The starting design is a nanobody that lies against a mostly helical surface of a pyrin domain-containing protein from Aldrovandia affinis.

Target sequence: MPTVRDELVNTLDELVRDEPDDFTWHLSQREMFKQERHIPRGRVHGKSHRDIVDVMVEFYGKRQAVKITLFILGRMNKNQLVQDKGPILHNLLSQEEEPMA

Starting nanobody: QVQLQESGGGLVQAGGSLRLSCAASGRTFSTYDYGWFRQAPGKEREFVATIRRDGGTAYYTDSVKGRFTISRDNAKNTVYLQMNSLKPDDTAVYYCAAWQYRTIDGYPHFDKIYWGQGTQVTVSS

Modelled complex:
């Protein structure tokens, strides 16, 4: 069973050619809802998708990392990817975040 | 908003087939995307298949590709999962799911997933 982190990596792995650089550009320039911070470019420029996901989760937490990833992909017009991966990521997130007795 | 009711589960021998149905209530059927998830005893709920509201491409988890087919009938407000060549590992409670991708104030927003109650599928060896 993939984790939220694993599925975020799988999602970024669908990007081709210069799309990964476009993603990290958006990530370092992105204004967040109700947040004014962004990830410094040096943390994500030229990094593997695994490293980028680790940085996003460390910086924002799993929930916000999912939201930001889907938002950036939408801004990049990767709407099919958002539609395919959105429910998968949200299902995984809900299972990892649920308080279990 | 949307209410989902699954049917069509049951006991079937390995190699057999079942068709699950998911009836969606309300006049908003065409504004949702739908999918199937499943949860085996003691395991986490996993993705099986999705079908977009526009009737376009279906998307499947690898373990069911070529065996399962998701479809939707907008006239009947119903989503189907045709399951062929069933294996004991397919034994699970199958959940229908619905969601929307909406734009709020110019920003994309993923709403929550709406879940049905589930239907049991048991595949005997």
């Amino acid at each position: 069973m993939p984790t939220v982190r694993d599925e975020l990596v799988n999602t970024l792995d669908e990007l081709v050619r210069d799309e990964p650089d476009d993603f990290t550009w958006h990530l370092s320039q992105r204004e967040m809802f109700k947040q004014e911070r962004h990830i410094p470019r040096g943390r994500v420029h030229g990094k593997s998708h695994r490293d980028i996901v680790d940085v996003m989760v460390e910086f924002y937490g799993k929930r916000q990392a999912v939201k930001i990833t889907l938002f950036i992909l939408g801004r990049m017009n990767k709407n099919q990817l958002v539609q395919d991966k959105g429910p998968i990521l949200h299902n995984l997130l809900s299972q990892e975040e649920e308080p279990m007795a | 908003q949307v209410q989902l009711q699954e049917s069509g589960g049951g006991l079937v021998q390995a190699g057999g087939s079942l068709r699950l149905s998911c009836a969606a209530s309300g006049r908003t059927f065409s504004t949702y995307d739908y999918g199937w998830f499943r949860q085996a005893p003691g395991k986490e709920r996993e993705f099986v298949a999705t079908i977009r509201r526009d009737g376009g491409t279906a998307y499947y988890t690898d373990s069911v590709k070529g065996r399962f087919t998701i479809s939707r009938d907008n006239a009947k407000n119903t989503v189907y999962l045709q399951m062929n060549s069933l294996k004991p590992d397919d034994t699970a409670v199958y959940y229908c799911a619905a969601w929307q991708y909406r734009t709020i104030d110019g920003y994309p927003h993923f709403d929550k997933i709406y879940w049905g109650q589930g239907t049991q599928v048991t595949v005997s060896s």

Residues are numbered sequentially along each chain, not by an antibody scheme. The nanobody's CDR3 covers the target's Phe71, Val82, Gly86, Pro87 and His90, while CDR2 meets the target's Gln80, Gln83, Asp84 and Lys85. The framework contributes too: its Phe37, Phe47 and Trp115 rest around the target's Pro87, Ile88 and Asn91, and its Arg45 hydrogen-bonds to the target's Asn91 and Gln95.

All structures and effects here come from computational predictions of the interface, not from measurements. Each mutant is built on, and compared with, the best design so far, called the parent. Substituted residues always belong to the nanobody, and the residues they touch belong to the target.

## Mutant 1

This mutant has phenylalanine in place of Tyr101, leucine in place of Phe110 and arginine in place of Ile113. In the parent, these CDR3 residues cover the target's Val82, Gly86, Pro87, His90 and Asn91. With the substitutions made, the nanobody is predicted to grip far more loosely. No reliable complex emerges; a charge beside nonpolar Pro87 is one possible cause.

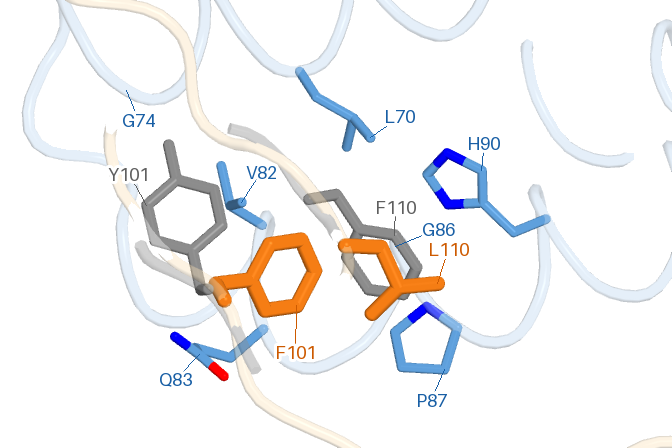
Phenylalanine 101 and leucine 110 near target Val82, Pro87 and His90, with old side chains gray, new ones orange and target residues blue. Here and below, any dashes link polar atoms that lie close in one sampled model; the text goes by what most predictions agree on, which may be fewer bonds.

## Mutant 2

Leucine goes in place of Arg52, arginine in place of Tyr107 and serine in place of Phe110. Arg52 forms a salt bridge with the target's Asp84, Tyr107 touches Phe33 and Phe71, and Phe110 covers Pro87. Together these appear to compromise predicted binding severely. The placement becomes uncertain, plausibly because a polar anchor and two aromatic contacts go at once.

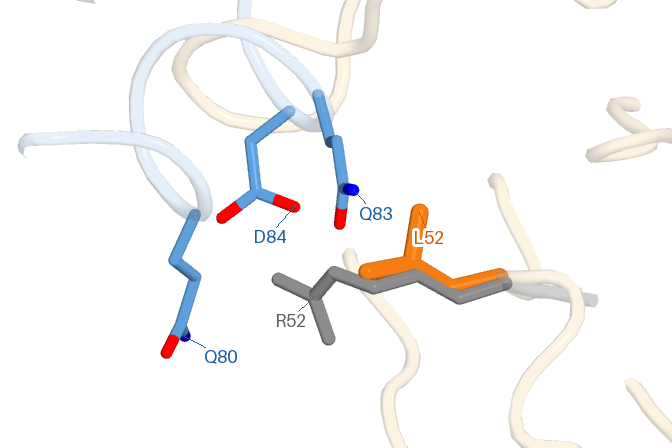
Leucine 52, overlaid on the parent's pose, near target Gln80, Gln83 and Asp84.

## Mutant 3

Serine in place of Arg52, which bonds to the target's Gln83 and Asp84, accompanies tyrosine in place of Phe110, which lies on Gly86, Pro87 and His90. The pair makes for a much worse predicted binder, with no trustworthy pose. Serine may be too short to reach its partners, and the tyrosine hydroxyl may be awkward to bury.

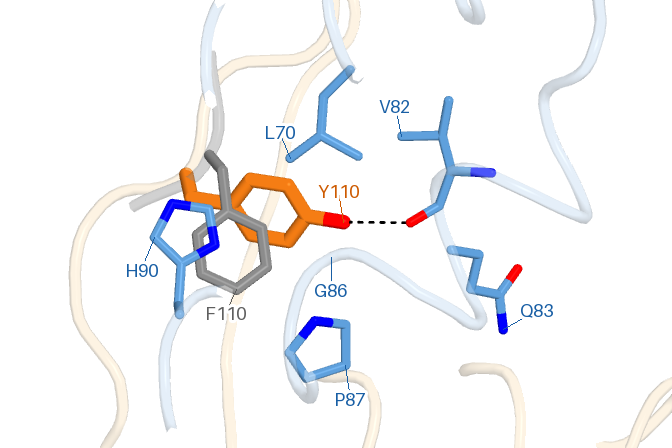
Tyrosine 110 near target Gly86, Pro87 and His90.

## Mutant 4

Methionine in place of Phe110 and lysine in place of Ile113 alter two residues that share the target's Pro87 and His90. The modelled grip is far looser than the parent's, and the nanobody finds no definite position. Like arginine earlier, lysine may bring charge where a hydrocarbon surface fits better.

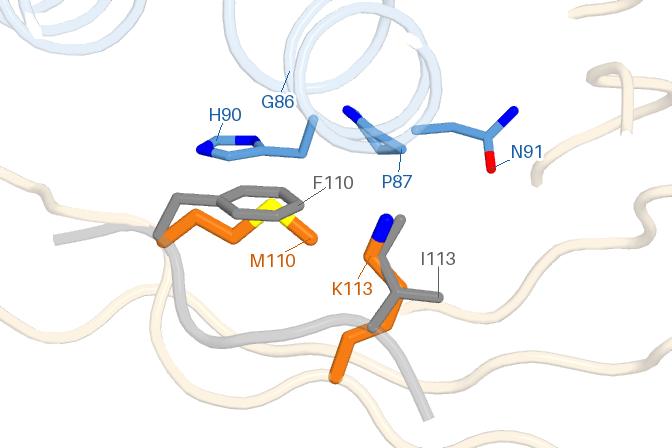
Methionine 110 and lysine 113 near target Pro87, His90 and Asn91.

## Mutant 5

The same two contacts with the target's Pro87 and His90 now get leucine in place of Phe110 and serine in place of Ile113. This appears to weaken computed binding sharply, leaving the arrangement unresolved. Shrinking both side chains could leave too little nonpolar surface over the helix.

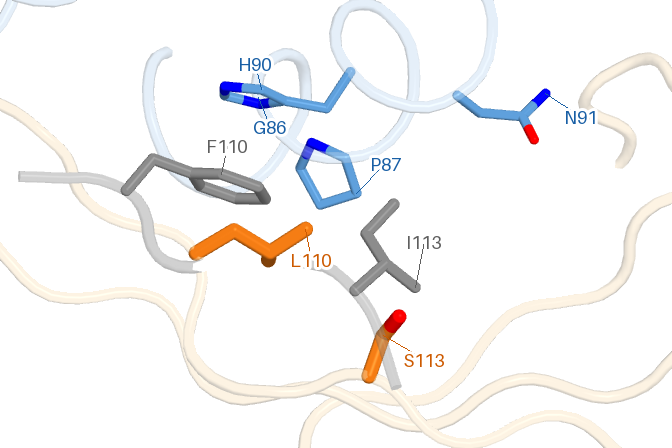
Leucine 110 and serine 113 near target Pro87, His90 and Asn91.

## Mutant 6

Leucine comes in place of Pro108, which touches the target's Phe71, and methionine in place of Ile113, which touches Pro87, His90 and Asn91. The result is an essentially unchanged predicted binder, and the parent stays.

Leu108 moves to the target's Asn79, while Met113 keeps Pro87 and His90. The nanobody's Tyr101 gains a hydrogen bond to the target's Gln83 backbone, and its Tyr107 reaches Arg75. Gains and losses seem to cancel.

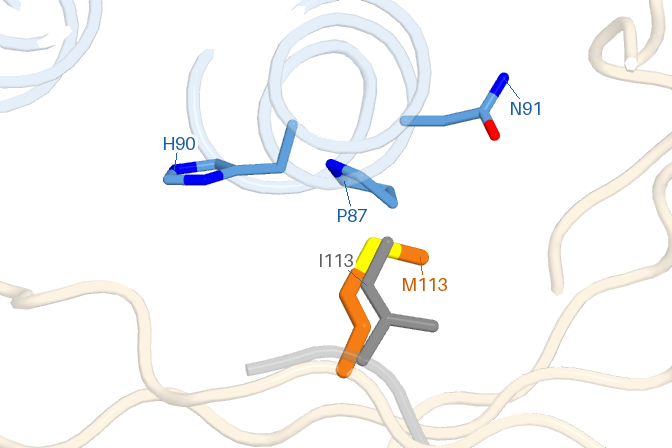
Methionine 113 near target Pro87, His90 and Asn91.

## Mutant 7

This mutant carries glutamate in place of Arg52, threonine in place of Tyr59 and leucine in place of Ile113. Both CDR2 residues contact the target's Asp84, Tyr59 also meets Lys85 and Ile88, and Ile113 sits by Pro87. The nanobody is expected to hold on more loosely.

Leu113 preserves the isoleucine's contacts, but Glu52 keeps only the target's Gln83, and Thr59 just grazes Asp84. The loss probably lies in CDR2, where an acid replaces the partner of an acidic residue.

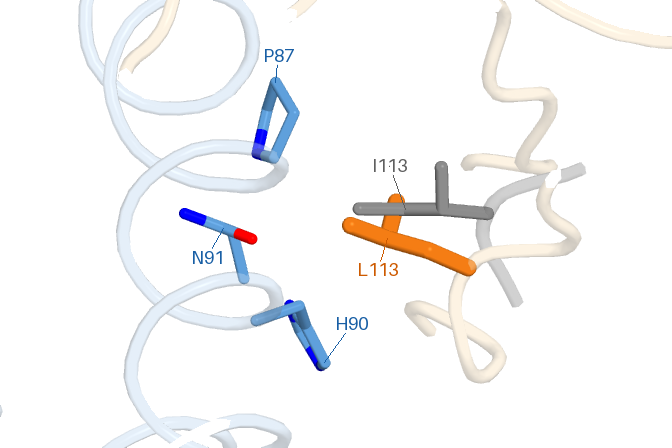
Leucine 113 near target Pro87, His90 and Asn91.

## Mutant 8

Aspartate in place of Tyr101, which rests on the target's Val82, joins leucine in place of Phe110, over Pro87. They appear to undermine predicted binding badly, and no dependable pose results. A short, charged side chain is probably a poor cover for valine.

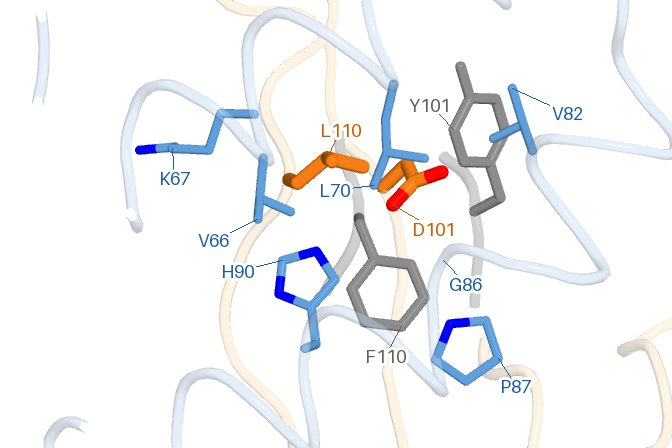
Aspartate 101 and leucine 110 near target Val82, Pro87 and His90.

## Mutant 9

The substitutions are asparagine in place of Thr57, leucine in place of Trp99 and glutamine in place of Phe110. Thr57 only brushes the target's Gln80, while both aromatics press on Pro87. These make for a far worse modelled binder that lacks a settled position. Removing two rings from around the proline is a likely cause.

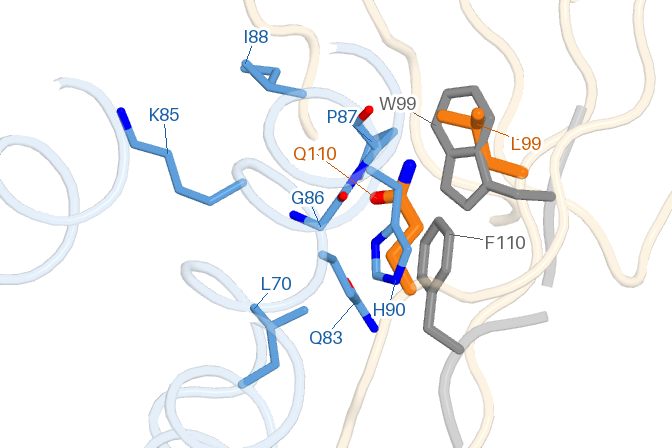
Leucine 99 and glutamine 110, overlaid on the parent's pose, near target Gly86, Pro87 and His90.

## Mutant 10

Isoleucine goes in place of both Arg52 and Pro108, and leucine in place of Phe110. The original residues contact the target's Asp84, Phe71 and Pro87, respectively. The predicted grip is much looser, with no convincing complex. Isoleucine cannot replace the arginine's polar bonds, though the other substitutions may contribute.

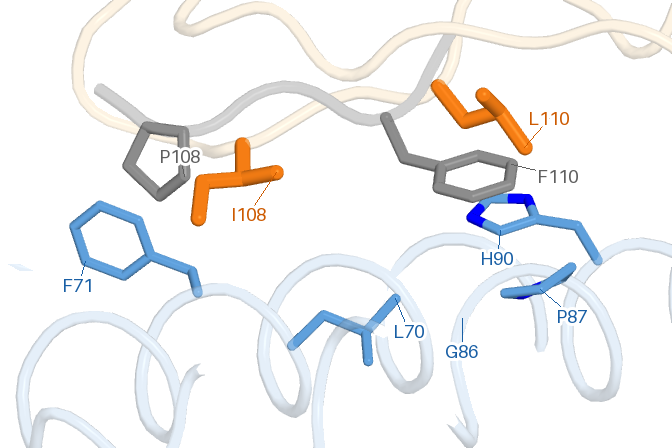
Isoleucine 108 and leucine 110 near target Phe71, Pro87 and His90.

## Mutant 11

Leucine in place of Phe110, on the target's Gly86, Pro87 and His90, is paired with glutamate in place of Asp111, which has no steady contact. The pair appears to boost predicted binding, and this mutant becomes the parent.

Leu110 keeps all three contacts and adds a hydrogen bond from its backbone to the target's His90. The nanobody's Tyr107 now bonds to the target's Arg75, and its Pro108 shifts from Phe71 to Gly74. Glu111 still has no lasting partner, so any effect may come through loop shape. The earlier losses with Leu110 may reflect its companion substitutions or the absence of Glu111.

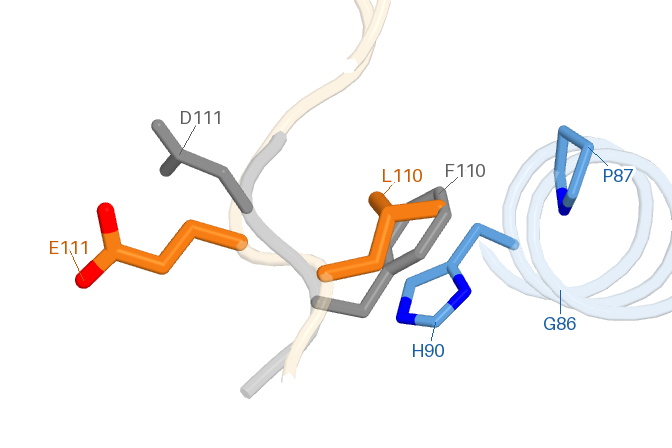
Leucine 110 and glutamate 111 with target Gly86, Pro87 and His90.

## Mutant 12

Aspartate comes in place of Tyr59, which touches the target's Asp84, Lys85 and Ile88, and proline in place of Tyr107, which touches Phe71 and Arg75. They make for a much worse predicted binder.

Asp59 sits close to the target's Asp84, where the like charges probably repel. Pro107 lies against Phe71, Gly74 and Arg75 but loses the hydrogen bond to Arg75.

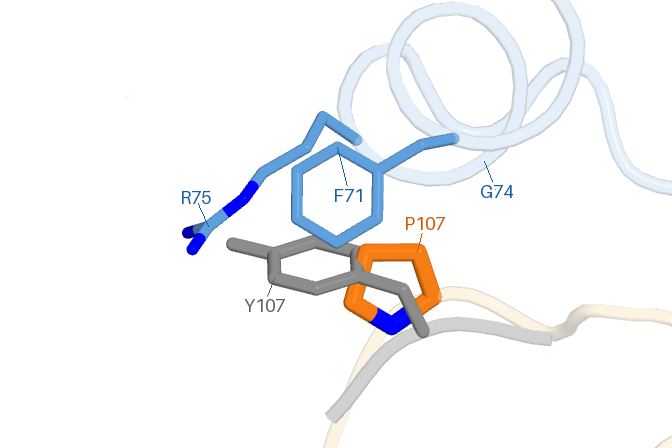
Proline 107 near target Phe71, Gly74 and Arg75.

## Mutant 13

Isoleucine in place of Arg52 accompanies valine in place of Ile113. In this parent, Arg52 hydrogen-bonds to the target's Gln83 and Ile113 touches Pro87. The nanobody is expected to grip far more loosely, and its position is unclear. A nonpolar residue again faces polar partners, and valine may fall short of the proline.

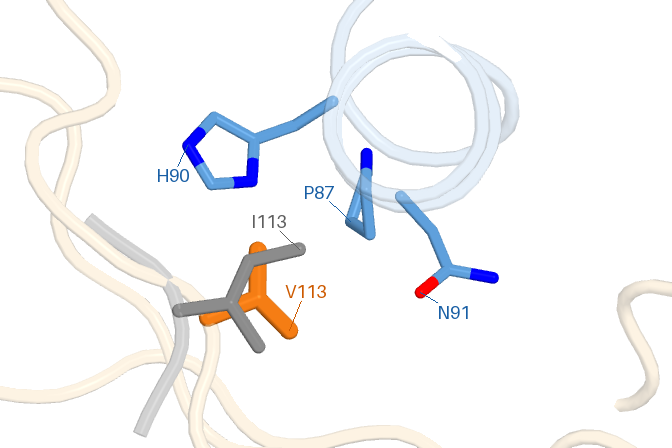
Valine 113 near target Pro87, His90 and Asn91.

## Mutant 14

Histidine goes in place of Tyr59 and serine in place of Tyr101. The first tyrosine bonds to the target's Lys85; the second covers Val82 and Gln83 and bonds to the Val82 backbone. This appears to cut modelled binding steeply, with no credible pose. Both replacements may lack the tyrosines' reach.

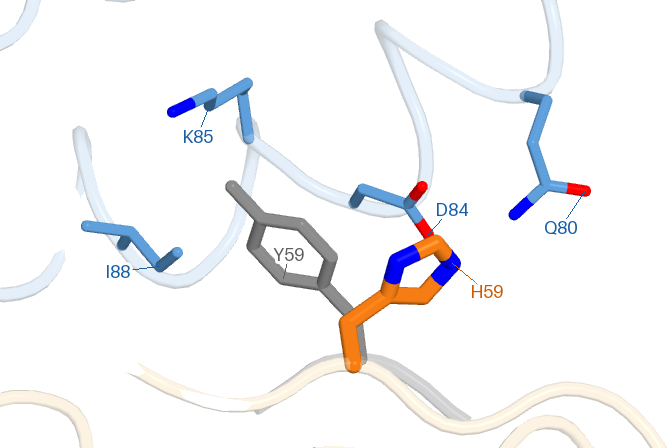
Histidine 59 near target Asp84, Lys85 and Ile88.

## Mutant 15

Aspartate in place of Tyr59, beside the target's Asp84, comes with asparagine in place of Leu110, over Gly86, Pro87 and His90. The combination makes for a far worse computed binder that cannot be placed reliably. Charge repulsion and a polar amide on the proline could both be responsible.

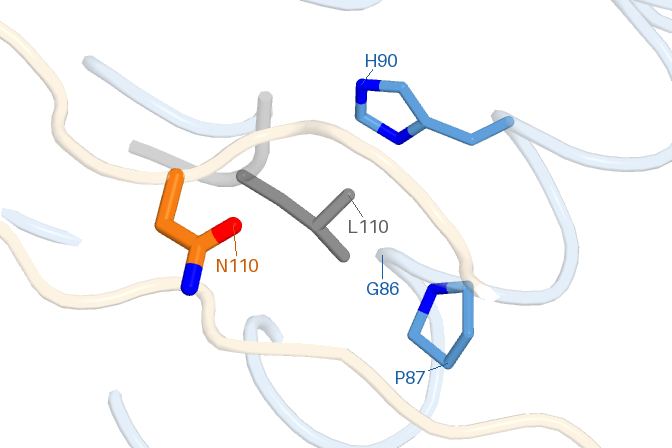
Asparagine 110, overlaid on the parent's pose, near target Gly86, Pro87 and His90.

## Mutant 16

This mutant has tyrosine in place of Thr50, lysine in place of Tyr107 and phenylalanine in place of Leu110. Thr50 skims the target's Pro87, Leu110 covers it, and Tyr107 meets Phe71 and Arg75. The predicted grip is far looser, and the complex is poorly defined. Tyr50 may crowd the interface, and Lys107 may be repelled by the target's Arg75.

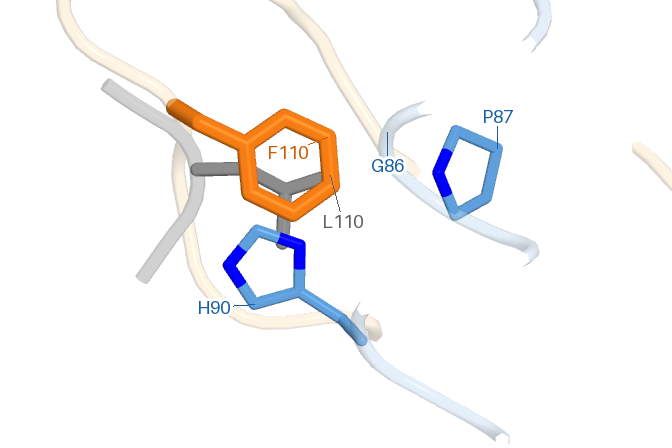
Phenylalanine 110 near target Gly86, Pro87 and His90.

## Mutant 17

Asparagine goes in place of Tyr101, phenylalanine in place of Leu110 and methionine in place of Ile113. The tyrosine covers the target's Val82 and Gln83, and the other two touch Pro87. The set appears to compromise predicted binding.

Met113 keeps its contact, but Asn101 hardly reaches the target's Val82. Phe110 packs as leucine does without the bond to His90, and the nanobody's Tyr107 loses the target's Arg75. Thinner coverage and fewer hydrogen bonds probably explain the drop.

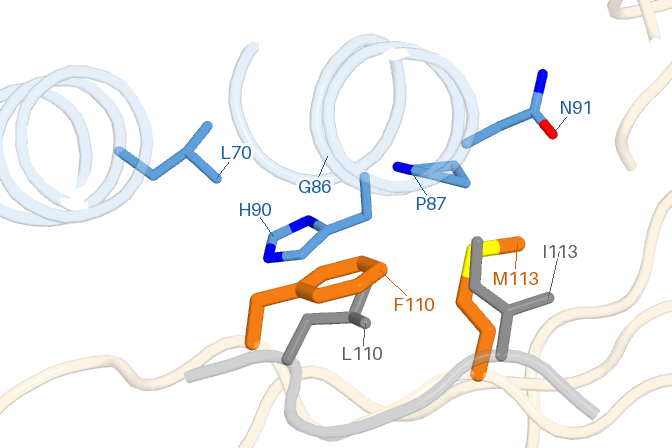
Phenylalanine 110 and methionine 113 near target Pro87, His90 and Asn91.

## Mutant 18

Histidine in place of Arg52, which bonds to the target's Gln83, joins tryptophan in place of Tyr101, on Val82 and Gln83. They make for a better predicted binder, which becomes the parent.

His52 stays against Gln83, and Trp101 spans Val82, Gln83 and Gly86. The broader ring may outweigh the lost hydrogen bonds from positions 52, 101 and 107, though neither substitution is tested alone.

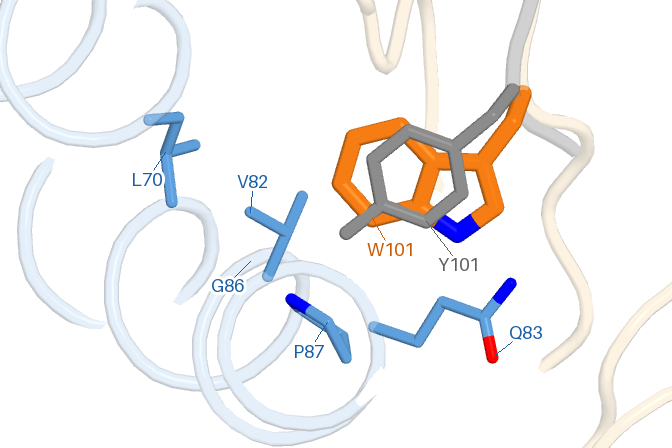
Tryptophan 101 near target Val82, Gln83 and Gly86.

## Mutant 19

Arginine comes in place of Thr57, leucine in place of Pro108 and methionine in place of Ile113. Thr57 touches the target's Gln80, Pro108 touches Leu70 and Phe71, and Ile113 touches Pro87 and His90. The nanobody is predicted to grip more tightly than the parent, and all three are kept.

Arg57 retains Gln80 and forms a salt bridge with Asp84. Leu108 moves to Asn79 and Gln83, and Met113 keeps both contacts, while the nanobody's Tyr59 loses its bond to the target's Lys85. Because the leucine and methionine pair is neutral in mutant 6, the salt bridge is the likeliest source of the gain, although the parents differ.

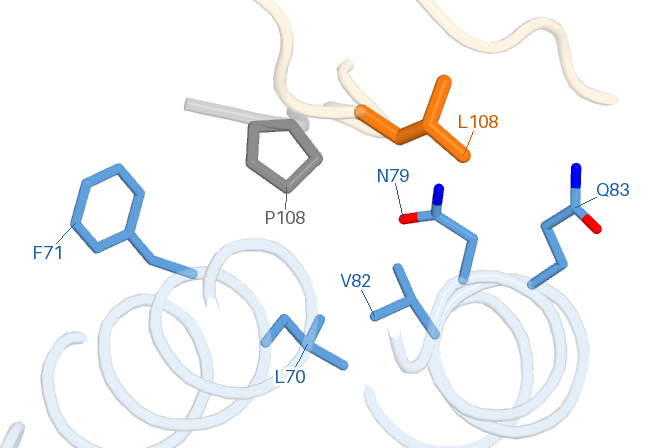
Leucine 108 near target Phe71, Asn79 and Gln83.

## The resulting design

Mutant 19 is the best overall, with a confidently modelled interface and far better predicted binding than the start. It carries His52, Arg57, Trp101, Leu108, Leu110, Glu111 and Met113.

Final nanobody: QVQLQESGGGLVQAGGSLRLSCAASGRTFSTYDYGWFRQAPGKEREFVATIHRDGGRAYYTDSVKGRFTISRDNAKNTVYLQMNSLKPDDTAVYYCAAWQWRTIDGYLHLEKMYWGQGTQVTVSS

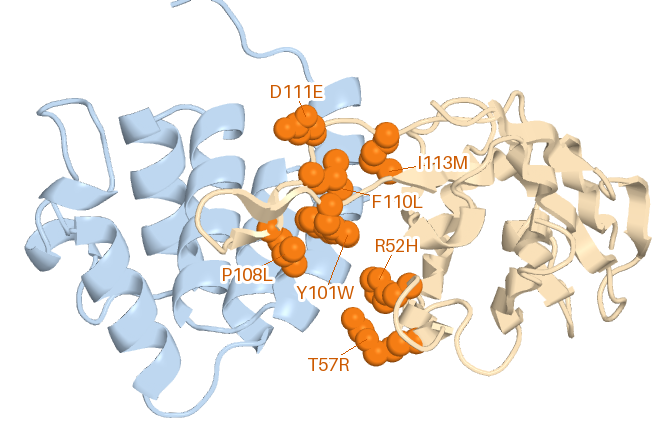
The final complex, with the target pale blue, the nanobody pale orange and side chains that differ from the start as orange spheres.

## What the target wants

Every mutant combines substitutions, so preferences at single positions are inferences. The predictions favor nonpolar cover around the target's Gly86, Pro87 and His90, supplied by the nanobody's Trp99, Leu110 (alongside Glu111) and methionine or isoleucine at 113. They also favor tryptophan at nanobody position 101, over the target's Val82 and Gln83, and tyrosine at 107, against Phe71 and Arg75.

Around the target's Asp84, they favor positive charge and hydrogen-bond donors. In the final nanobody, Arg57 supplies the salt bridge, His52 a hydrogen bond and Tyr59 the packing. The unchanged framework, including Phe37, Arg45, Phe47 and Trp115, holds the target from Pro87 to Gln95.

The predictions argue against acids at nanobody positions 52 and 59, aliphatic residues at 52, small polar residues at 101, 110 and 113, and positive charge at 107 or 113.